# Designing an antibody Fv against a RelE/ParE family toxin

The target is a bacterial type II toxin-antitoxin system toxin of the RelE/ParE family: MPYEIILAPEAVEDLRGLRADVRQKVREAIETFLKYEPTKVSKSRIKRLRGMSRPQYRLRVDEIRVFYDVTDETVEILAIVPKLEAETWLAQEGEPDEGSSPSGNSERSI

The starting binder is an antibody Fv: VH: QVHLVQSGSELKKPGASVKVSCKASGYDFTVFTIKWVRQAPGQGLEWMGWISPLFGDPAYAQGFTGRFVFSLDTSVDTAFLEISSLKTEDTGIYYCATRLLPPREPGRRRRKYKEVWGRGTLVTVSS VL: QSVLTQPPSASGTPGQSVNISCSGSSSISPNWLPYWYQQLPGTAPKLLIYRNDLRQSGVPDRFSGSKSDTSASLAISGLRSEDEADYYCATNDSDTLEWLFGGGTKLTVL

The two are predicted to dock like this:
Amino acid sequence: MPYEIILAPEAVEDLRGLRADVRQKVREAIETFLKYEPTKVSKSRIKRLRGMSRPQYRLRVDEIRVFYDVTDETVEILAIVPKLEAETWLAQEGEPDEGSSPSGNSERSI
Amino acid sequence: QVHLVQSGSELKKPGASVKVSCKASGYDFTVFTIKWVRQAPGQGLEWMGWISPLFGDPAYAQGFTGRFVFSLDTSVDTAFLEISSLKTEDTGIYYCATRLLPPREPGRRRRKYKEVWGRGTLVTVSS
Amino acid sequence: QSVLTQPPSASGTPGQSVNISCSGSSSISPNWLPYWYQQLPGTAPKLLIYRNDLRQSGVPDRFSGSKSDTSASLAISGLRSEDEADYYCATNDSDTLEWLFGGGTKLTVL
């Protein structure tokens, strides 16, 4: 069975706000990388976000970042944002582990 | 309010086909999966699988990879279950369900699930 | 093959507490997360408890869940006549990602 992929209401609006060609690439990447192996960290695609309790992971799709959690059989997509907005989004919406800071100079790690 | 409205009871003969509908309202149909569950008379619950409106991909449980087809019509916010080559053991109530993520409450870290079920469609297969 | 086993029946008196058990076969992961459903006569199932001990919105706190590596328990305190129903445990099989249901327990309130 594949993972069930669910979008939070905010992520639905993010997806709808993309240009059609970018939206299609994001959909294809979500299917390709998150459907069966959403926790398989890779060099350039999937990253575990350290110091964060929410979101747990980031999927890279060209200049787009997809932030998500994995719970049981479900991939919950929390946000789909441009790379240039990703650090700001994490600072505003991210939930760090206790004693961790979501801010920093780790933009490339997003 | 979120509702899943299922089509009415069906009486069929062995070898026929049936198509059960599940019309959604009160939420964005294009986002959340529709799950299908069977309950034979006097029996427990049997998960059949799900279909994603966002990706259009069905996923079937092991026992349901043959004569059972999930489909969607997003123009009318409706999911369908089609059963072909009906057998008498297909008799039962067929439920659709969805699990929703309501807006995050201020100051809350986690969202609470909301799971909504249709009332079920009775399919009776008899000679 | 993974299986969830429930007693076929349980009973209690109004105002008392009752526990409904659910046992996983040896192939159930020790990290499994039980879910609990109530099915009132002639109605669709209703989710009560998800991920072991979380109540769905609108479920009273007199319903609670707990588990061990191989068993789970639904506790109902302050038992009421309207609690007379069938109760099903369920879990997602971590190997197949398929949902499994127990056979159900008919609760009678005497």

The site centres on the target's N-terminus, from Met1 through the Glu4–Leu7 strand to the helix bearing Glu10 and Val12. It also takes in the helix around Ile30, the acidic Thr71–Glu76 stretch, and Glu93 and Glu95.

Numbering is sequential along each chain. The structures and binding effects below, however plausible, are computed and have not been measured. Each trial edits the reference, the best design so far.

## Trial 1: heavy-chain Phe55Ser/light-chain Arg51Tyr

Here is the call for this pair: predicted binding is down. In the reference, Phe55 in CDR-H2 packs against target Ile5, Arg27, Ile30 and Glu31. Arg51 in CDR-L2 hydrogen-bonds to target Thr71 and forms a salt bridge with Asp72.

The variant cannot be placed reliably, so its contacts are unknown. Serine gives up nonpolar bulk and tyrosine gives up charge, and either could be responsible. Neither edit is kept.

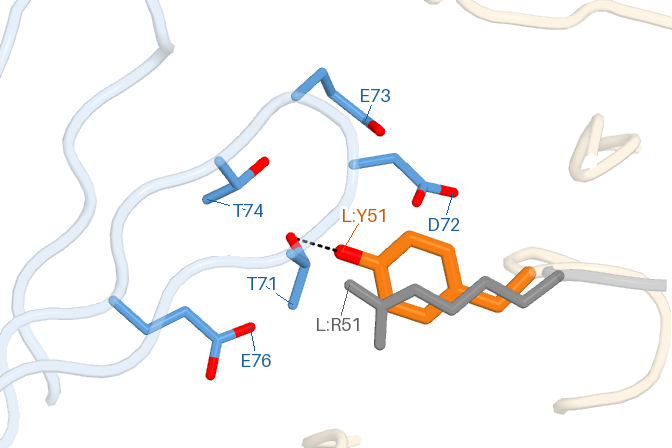
Light-chain Arg51Tyr near target Thr71, Asp72 and Glu76, with the old side chain gray, the new one orange and target residues blue. The close-ups each come from a single predicted structure, whose polar contacts are dashed; the text goes by what most predictions agree on, which may be fewer bonds.

## Trial 2: light-chain Leu33Ile

Computed for Leu33Ile: essentially unaltered binding. This CDR-L1 position only grazes target Asp72, before and after. Neither hydrocarbon side chain can pair with a carboxylate, which probably explains the indifference. The reference stays.

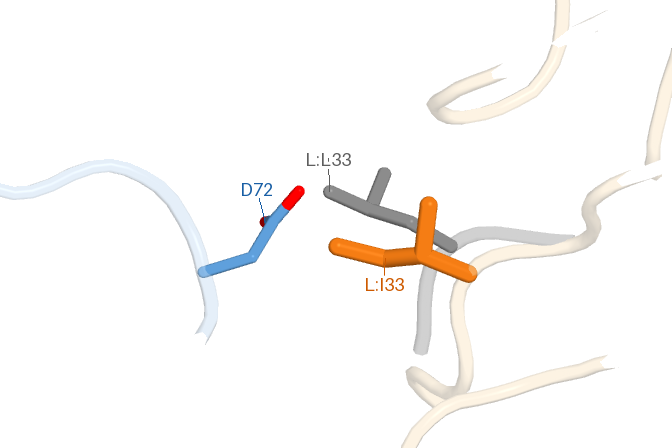
Light-chain Leu33Ile beside target Asp72.

## Trial 3: heavy-chain Phe55Leu/Leu101Phe/light-chain Arg51Thr

The binder takes these three edits, and what follows for predicted binding is severe impairment. Besides the Phe55 and Arg51 contacts, they put at stake the packing of Leu101, in CDR-H3, against target Ile6 and Glu76.

No dependable complex emerges. Threonine cannot make arginine's salt bridge, and phenylalanine may crowd the strand, but the edits cannot be judged separately. All are dropped.

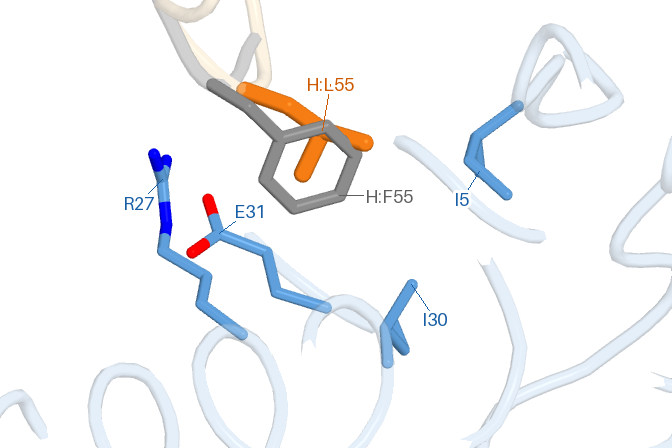
Heavy-chain Phe55Leu with target Ile5, Arg27, Ile30 and Glu31.

## Trial 4: heavy-chain Arg109Leu/light-chain Glu98Phe

The modelled outcome of this pair for target engagement is a large loss. Arg109 in CDR-H3 only brushes target Ser53, Arg54 and Glu95, while Glu98 in CDR-L3 packs against Met1.

Both edits replace charged side chains with hydrophobic ones. The variant's binding geometry is uncertain, and the old contacts do not explain so large a drop. The pair is discarded.

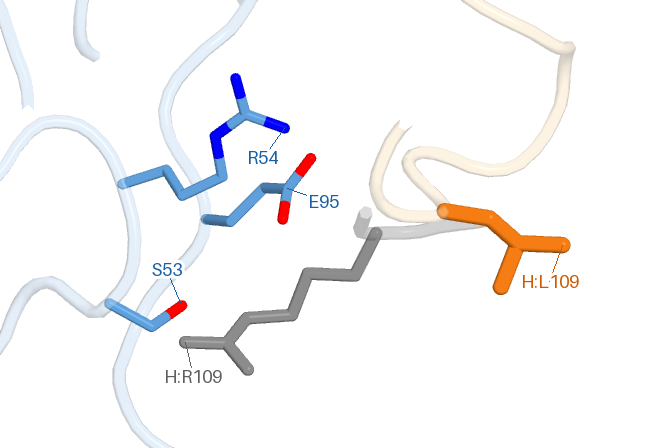
Heavy-chain Arg109Leu near target Ser53, Arg54 and Glu95.

## Trial 5: heavy-chain Lys35Arg/Asp57Asn/light-chain Arg51Asn

Relative to the reference, predicted binding deteriorates sharply with this trio. Each original residue makes a salt bridge: heavy-chain Lys35 with target Glu4, Asp57 with target Lys35, and Arg51 with target Asp72.

The asparagines remove charge, while arginine keeps it in a different shape. Disrupted ion pairs are a plausible cause, though there is no trustworthy structure to inspect. Every Arg51 replacement so far has fared badly, always alongside other edits. The reference stands.

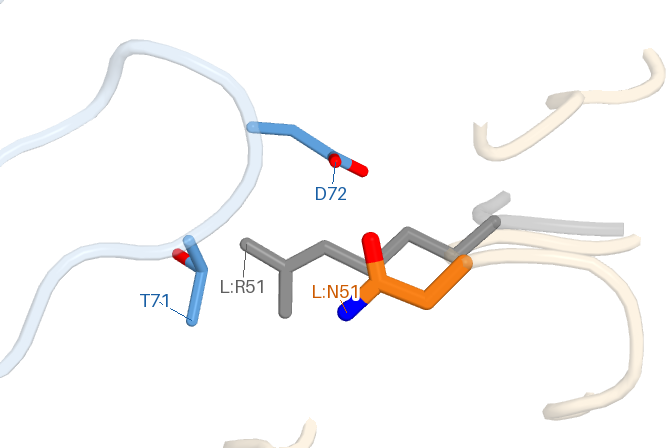
Light-chain Arg51Asn beside target Thr71 and Asp72.

## Trial 6: heavy-chain Thr33Val

Thr33Val is predicted to be binding-neutral. Valine, similar in shape to threonine, keeps this CDR-H1 position packed against target Glu4 but loses the hydrogen bond. Elsewhere, heavy-chain Pro103 gains packing on target Pro9. The hydroxyl thus seems dispensable, or its loss is offset. The edit is not retained.

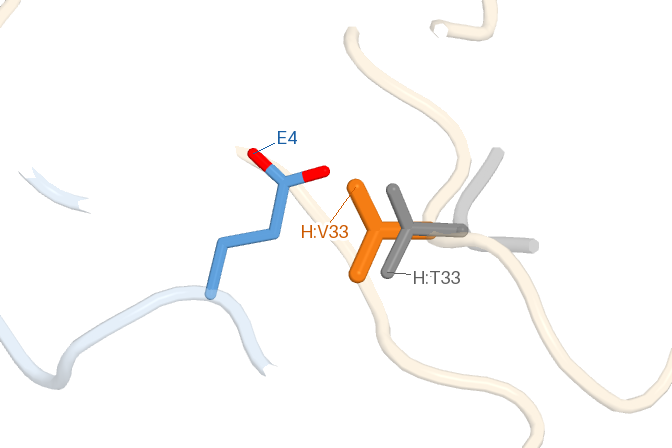
Heavy-chain Thr33Val against target Glu4.

## Trial 7: light-chain Leu97Trp

The call for Leu97Trp is that predicted binding is far down. Leucine in CDR-L3 packs against target Met1 and Tyr3, and with tryptophan the model finds no convincing fit. This lone edit isolates the position: the space by the target's N-terminus probably cannot take a large, rigid indole. Leucine stays.

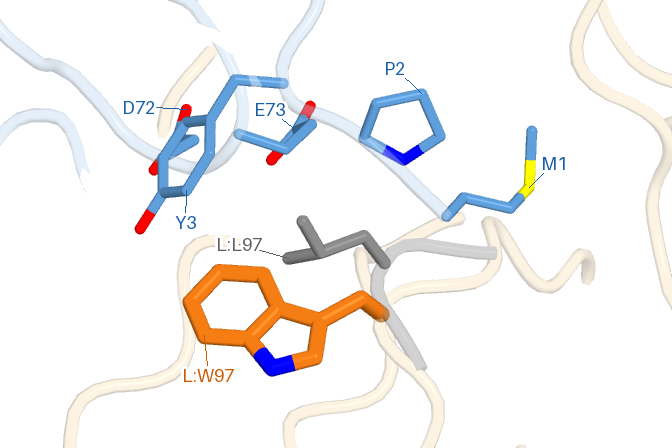
Light-chain Leu97Trp among target Met1, Pro2, Tyr3, Asp72 and Glu73.

## Trial 8: light-chain Leu33Lys

Computed for Leu33Lys: tighter binding. Where leucine merely grazes target Asp72, lysine packs against it and forms a salt bridge. Light-chain Arg51 also gains a hydrogen bond to the target's Thr71 backbone, although heavy-chain Trp50 and Leu54 lose some packing.

Since isoleucine changed little here, the benefit likely comes from a positive charge reaching the acidic loop. This design becomes the reference.

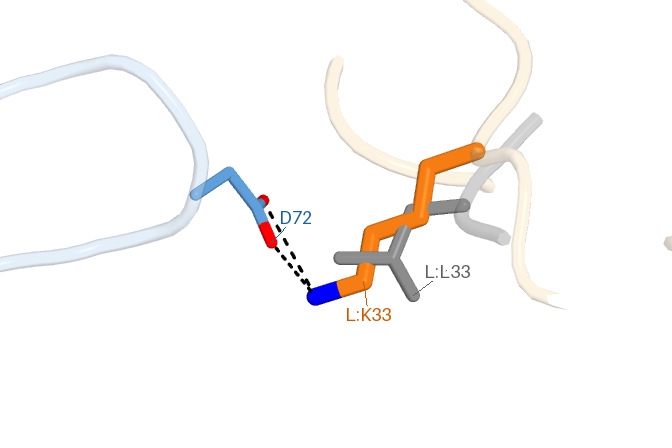
Light-chain Leu33Lys beside target Asp72.

## Trial 9: heavy-chain Asp57Ser/Arg109Lys

These two edits bring a predicted enhancement of binding. In the current reference, Asp57 in CDR-H2 makes only marginal contact with target Lys35, whereas serine hydrogen-bonds to it. Serine also removes a negative charge that sat near target Glu31 in the starting design.

Position 109 goes from brushing target Glu95 to no stable contact, and heavy-chain Leu54 gains a backbone hydrogen bond to target Arg27. Serine offers the more visible explanation, but is not tested alone. Both edits carry forward.

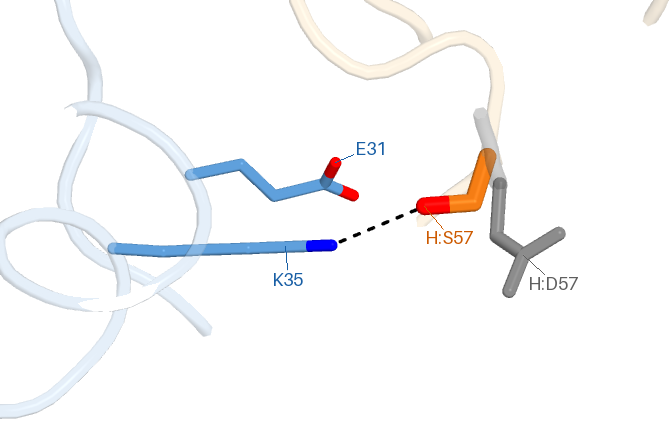
Heavy-chain Asp57Ser near target Glu31 and Lys35.

## Trial 10: heavy-chain Pro53Glu/Arg110Trp

The computed outcome for engagement of the target is a loss. Position 53 in CDR-H2 skims target Arg27 as either residue, so glutamate gains no salt bridge. In CDR-H3, tryptophan removes Arg110's like-charge approach to target Arg54 but makes little contact itself.

Despite some gains elsewhere, heavy-chain Asp28 and Val31 lose packing on target Val12, and Arg99 loses a salt bridge to Glu4. Those losses may outweigh the relief from repulsion. Neither edit is kept.

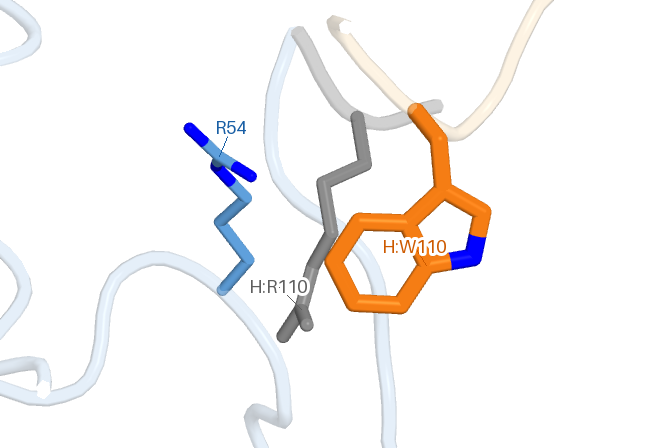
Heavy-chain Arg110Trp beside target Arg54.

## Trial 11: heavy-chain Trp50Tyr/Leu101Trp

With this pair, modelled binding deteriorates relative to the reference. Trp50 in CDR-H2 packs on target Met1 and Pro2. Tyrosine packs on Met1 and Glu4 and hydrogen-bonds to the backbone of Pro2 and Tyr3.

At 101, tryptophan keeps target Ile6 and Glu76 but loses Ala8, and heavy-chain Arg99 loses contact with Glu4 and Ile6. As in trial 3, an aromatic at 101 accompanies a decline, suggesting crowding without proving it. The reference is unchanged.

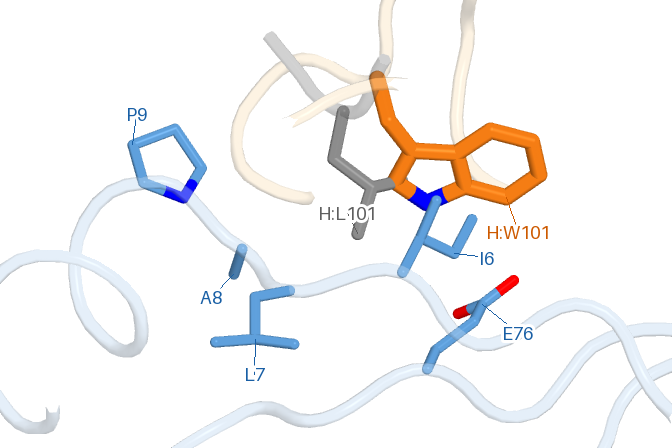
Heavy-chain Leu101Trp near target Ile6, Ala8 and Glu76.

## Trial 12: heavy-chain Phe55Leu/Arg108Gln

Phe55Leu/Arg108Gln is a predicted gain for binding. Leucine keeps phenylalanine's packing on target Ile5, Ile30 and Glu31 and adds Lys35. Position 108 in CDR-H3 makes no lasting contact either way. Heavy-chain Pro103 gains packing on target Pro9, and light-chain Leu97 on Glu73.

Leucine may fit the helix better, although an indirect effect of glutamine is possible. Phe55Leu also appeared in trial 3, so that drop probably reflects its companion edits or the earlier background. This pair enters the reference.

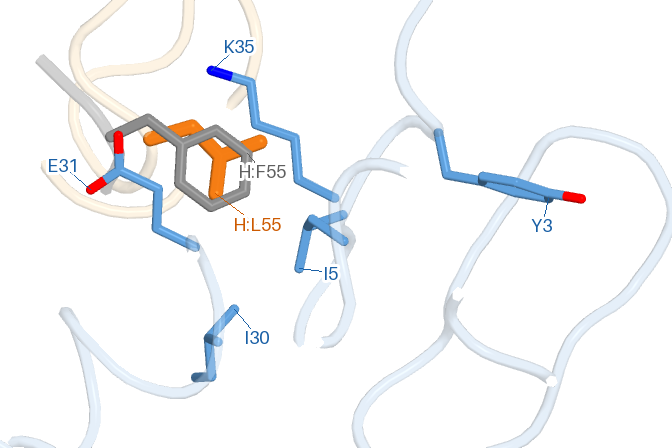
Heavy-chain Phe55Leu with target Ile5, Ile30, Glu31 and Lys35.

## Trial 13: heavy-chain Leu100Ile/Pro102Leu/Arg111Tyr

The call for these CDR-H3 edits is that predicted binding is up. Arg111 packs on target Ala8 and forms a salt bridge with Glu10, but lies near the like-charged Arg54. Tyrosine hydrogen-bonds to Glu10 and packs across Ala8, Pro9, Glu10 and Leu78.

Ile100 just reaches target Ile6, and position 102 still only skims Pro9. Tyrosine's broader packing without repulsion is the likeliest explanation, though it is not isolated. All three edits are kept.

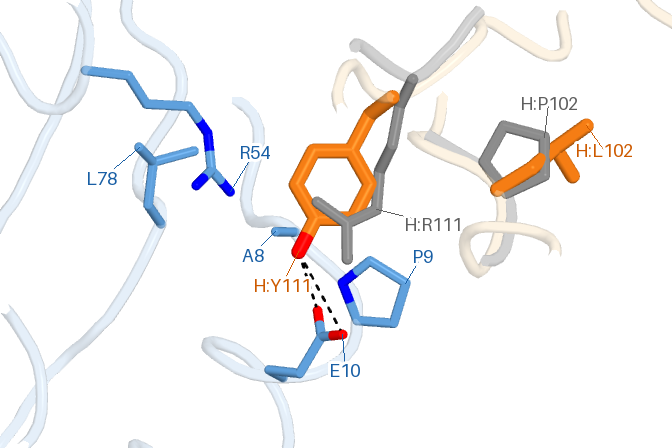
Heavy-chain Arg111Tyr and Pro102Leu near target Ala8, Pro9, Glu10, Arg54 and Leu78.

## Trial 14: heavy-chain Tyr113Leu/light-chain Asn92Val

Computed for this pair: binding about unaltered. Leucine gives up the hydrogen bond from Tyr113, in CDR-H3, to target Glu76. Position 92 in CDR-L3 packs on target Glu73 as either residue. Heavy-chain Leu55 also loses some packing while Thr33 gains some, and the contacts do not show why the net effect is so small. The reference stays.

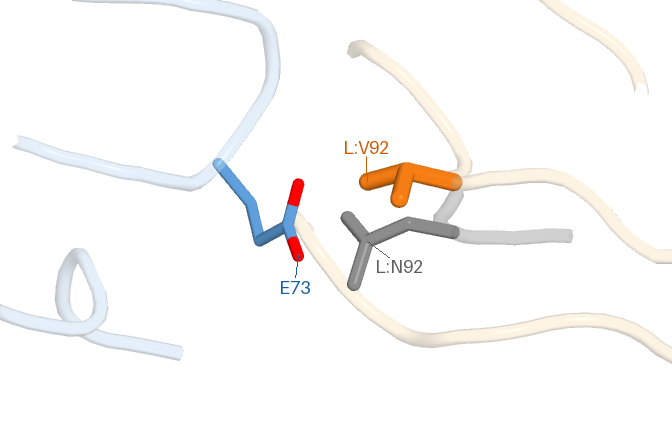
Light-chain Asn92Val against target Glu73.

## The resulting design

The best design comes from trial 13, and its predicted binding is far better than that of the start. It carries heavy-chain Phe55Leu/Asp57Ser/Leu100Ile/Pro102Leu/Arg108Gln/Arg109Lys/Arg111Tyr and light-chain Leu33Lys.

Its sequence is: VH: QVHLVQSGSELKKPGASVKVSCKASGYDFTVFTIKWVRQAPGQGLEWMGWISPLLGSPAYAQGFTGRFVFSLDTSVDTAFLEISSLKTEDTGIYYCATRILLPREPGQKRYKYKEVWGRGTLVTVSS VL: QSVLTQPPSASGTPGQSVNISCSGSSSISPNWKPYWYQQLPGTAPKLLIYRNDLRQSGVPDRFSGSKSDTSASLAISGLRSEDEADYYCATNDSDTLEWLFGGGTKLTVL

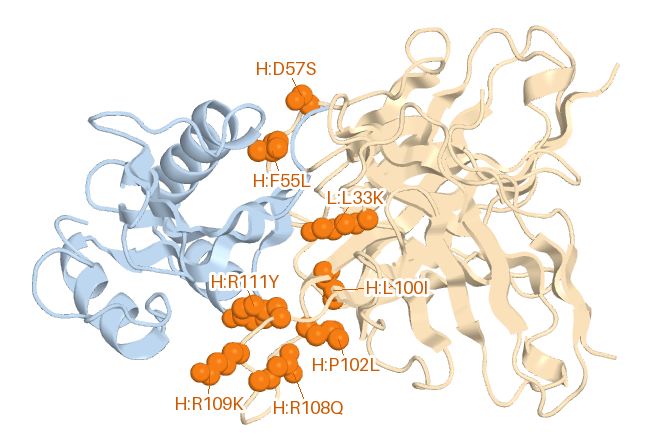
The whole final complex, with the target pale blue, the binder pale orange and side chains that differ from the start as orange spheres.

## What this target wants

The predictions favor positive side chains facing the target's acids: light-chain Lys33 and Arg51 at Asp72, heavy-chain Lys35 at Glu4, and heavy-chain Arg99 at Glu73. Of these, only Lys33 is supported by an isolated edit.

They favor medium-sized hydrophobic residues along the N-terminal segment, with light-chain Leu97 at Met1 and Tyr3, heavy-chain Leu101 at Ile6, and heavy-chain Leu55 against Ile5 and Ile30. The improving combinations also include a small, neutral hydrogen-bonding residue at heavy-chain 57 and a tyrosine at heavy-chain 111 that covers target Ala8–Glu10 and Leu78.

The clearest thing to avoid is tryptophan at light-chain 97. With less certainty, because the edits came in groups, the predictions also disfavor aromatics at heavy-chain 101, serine at heavy-chain 55, and removing the charge of light-chain Arg51.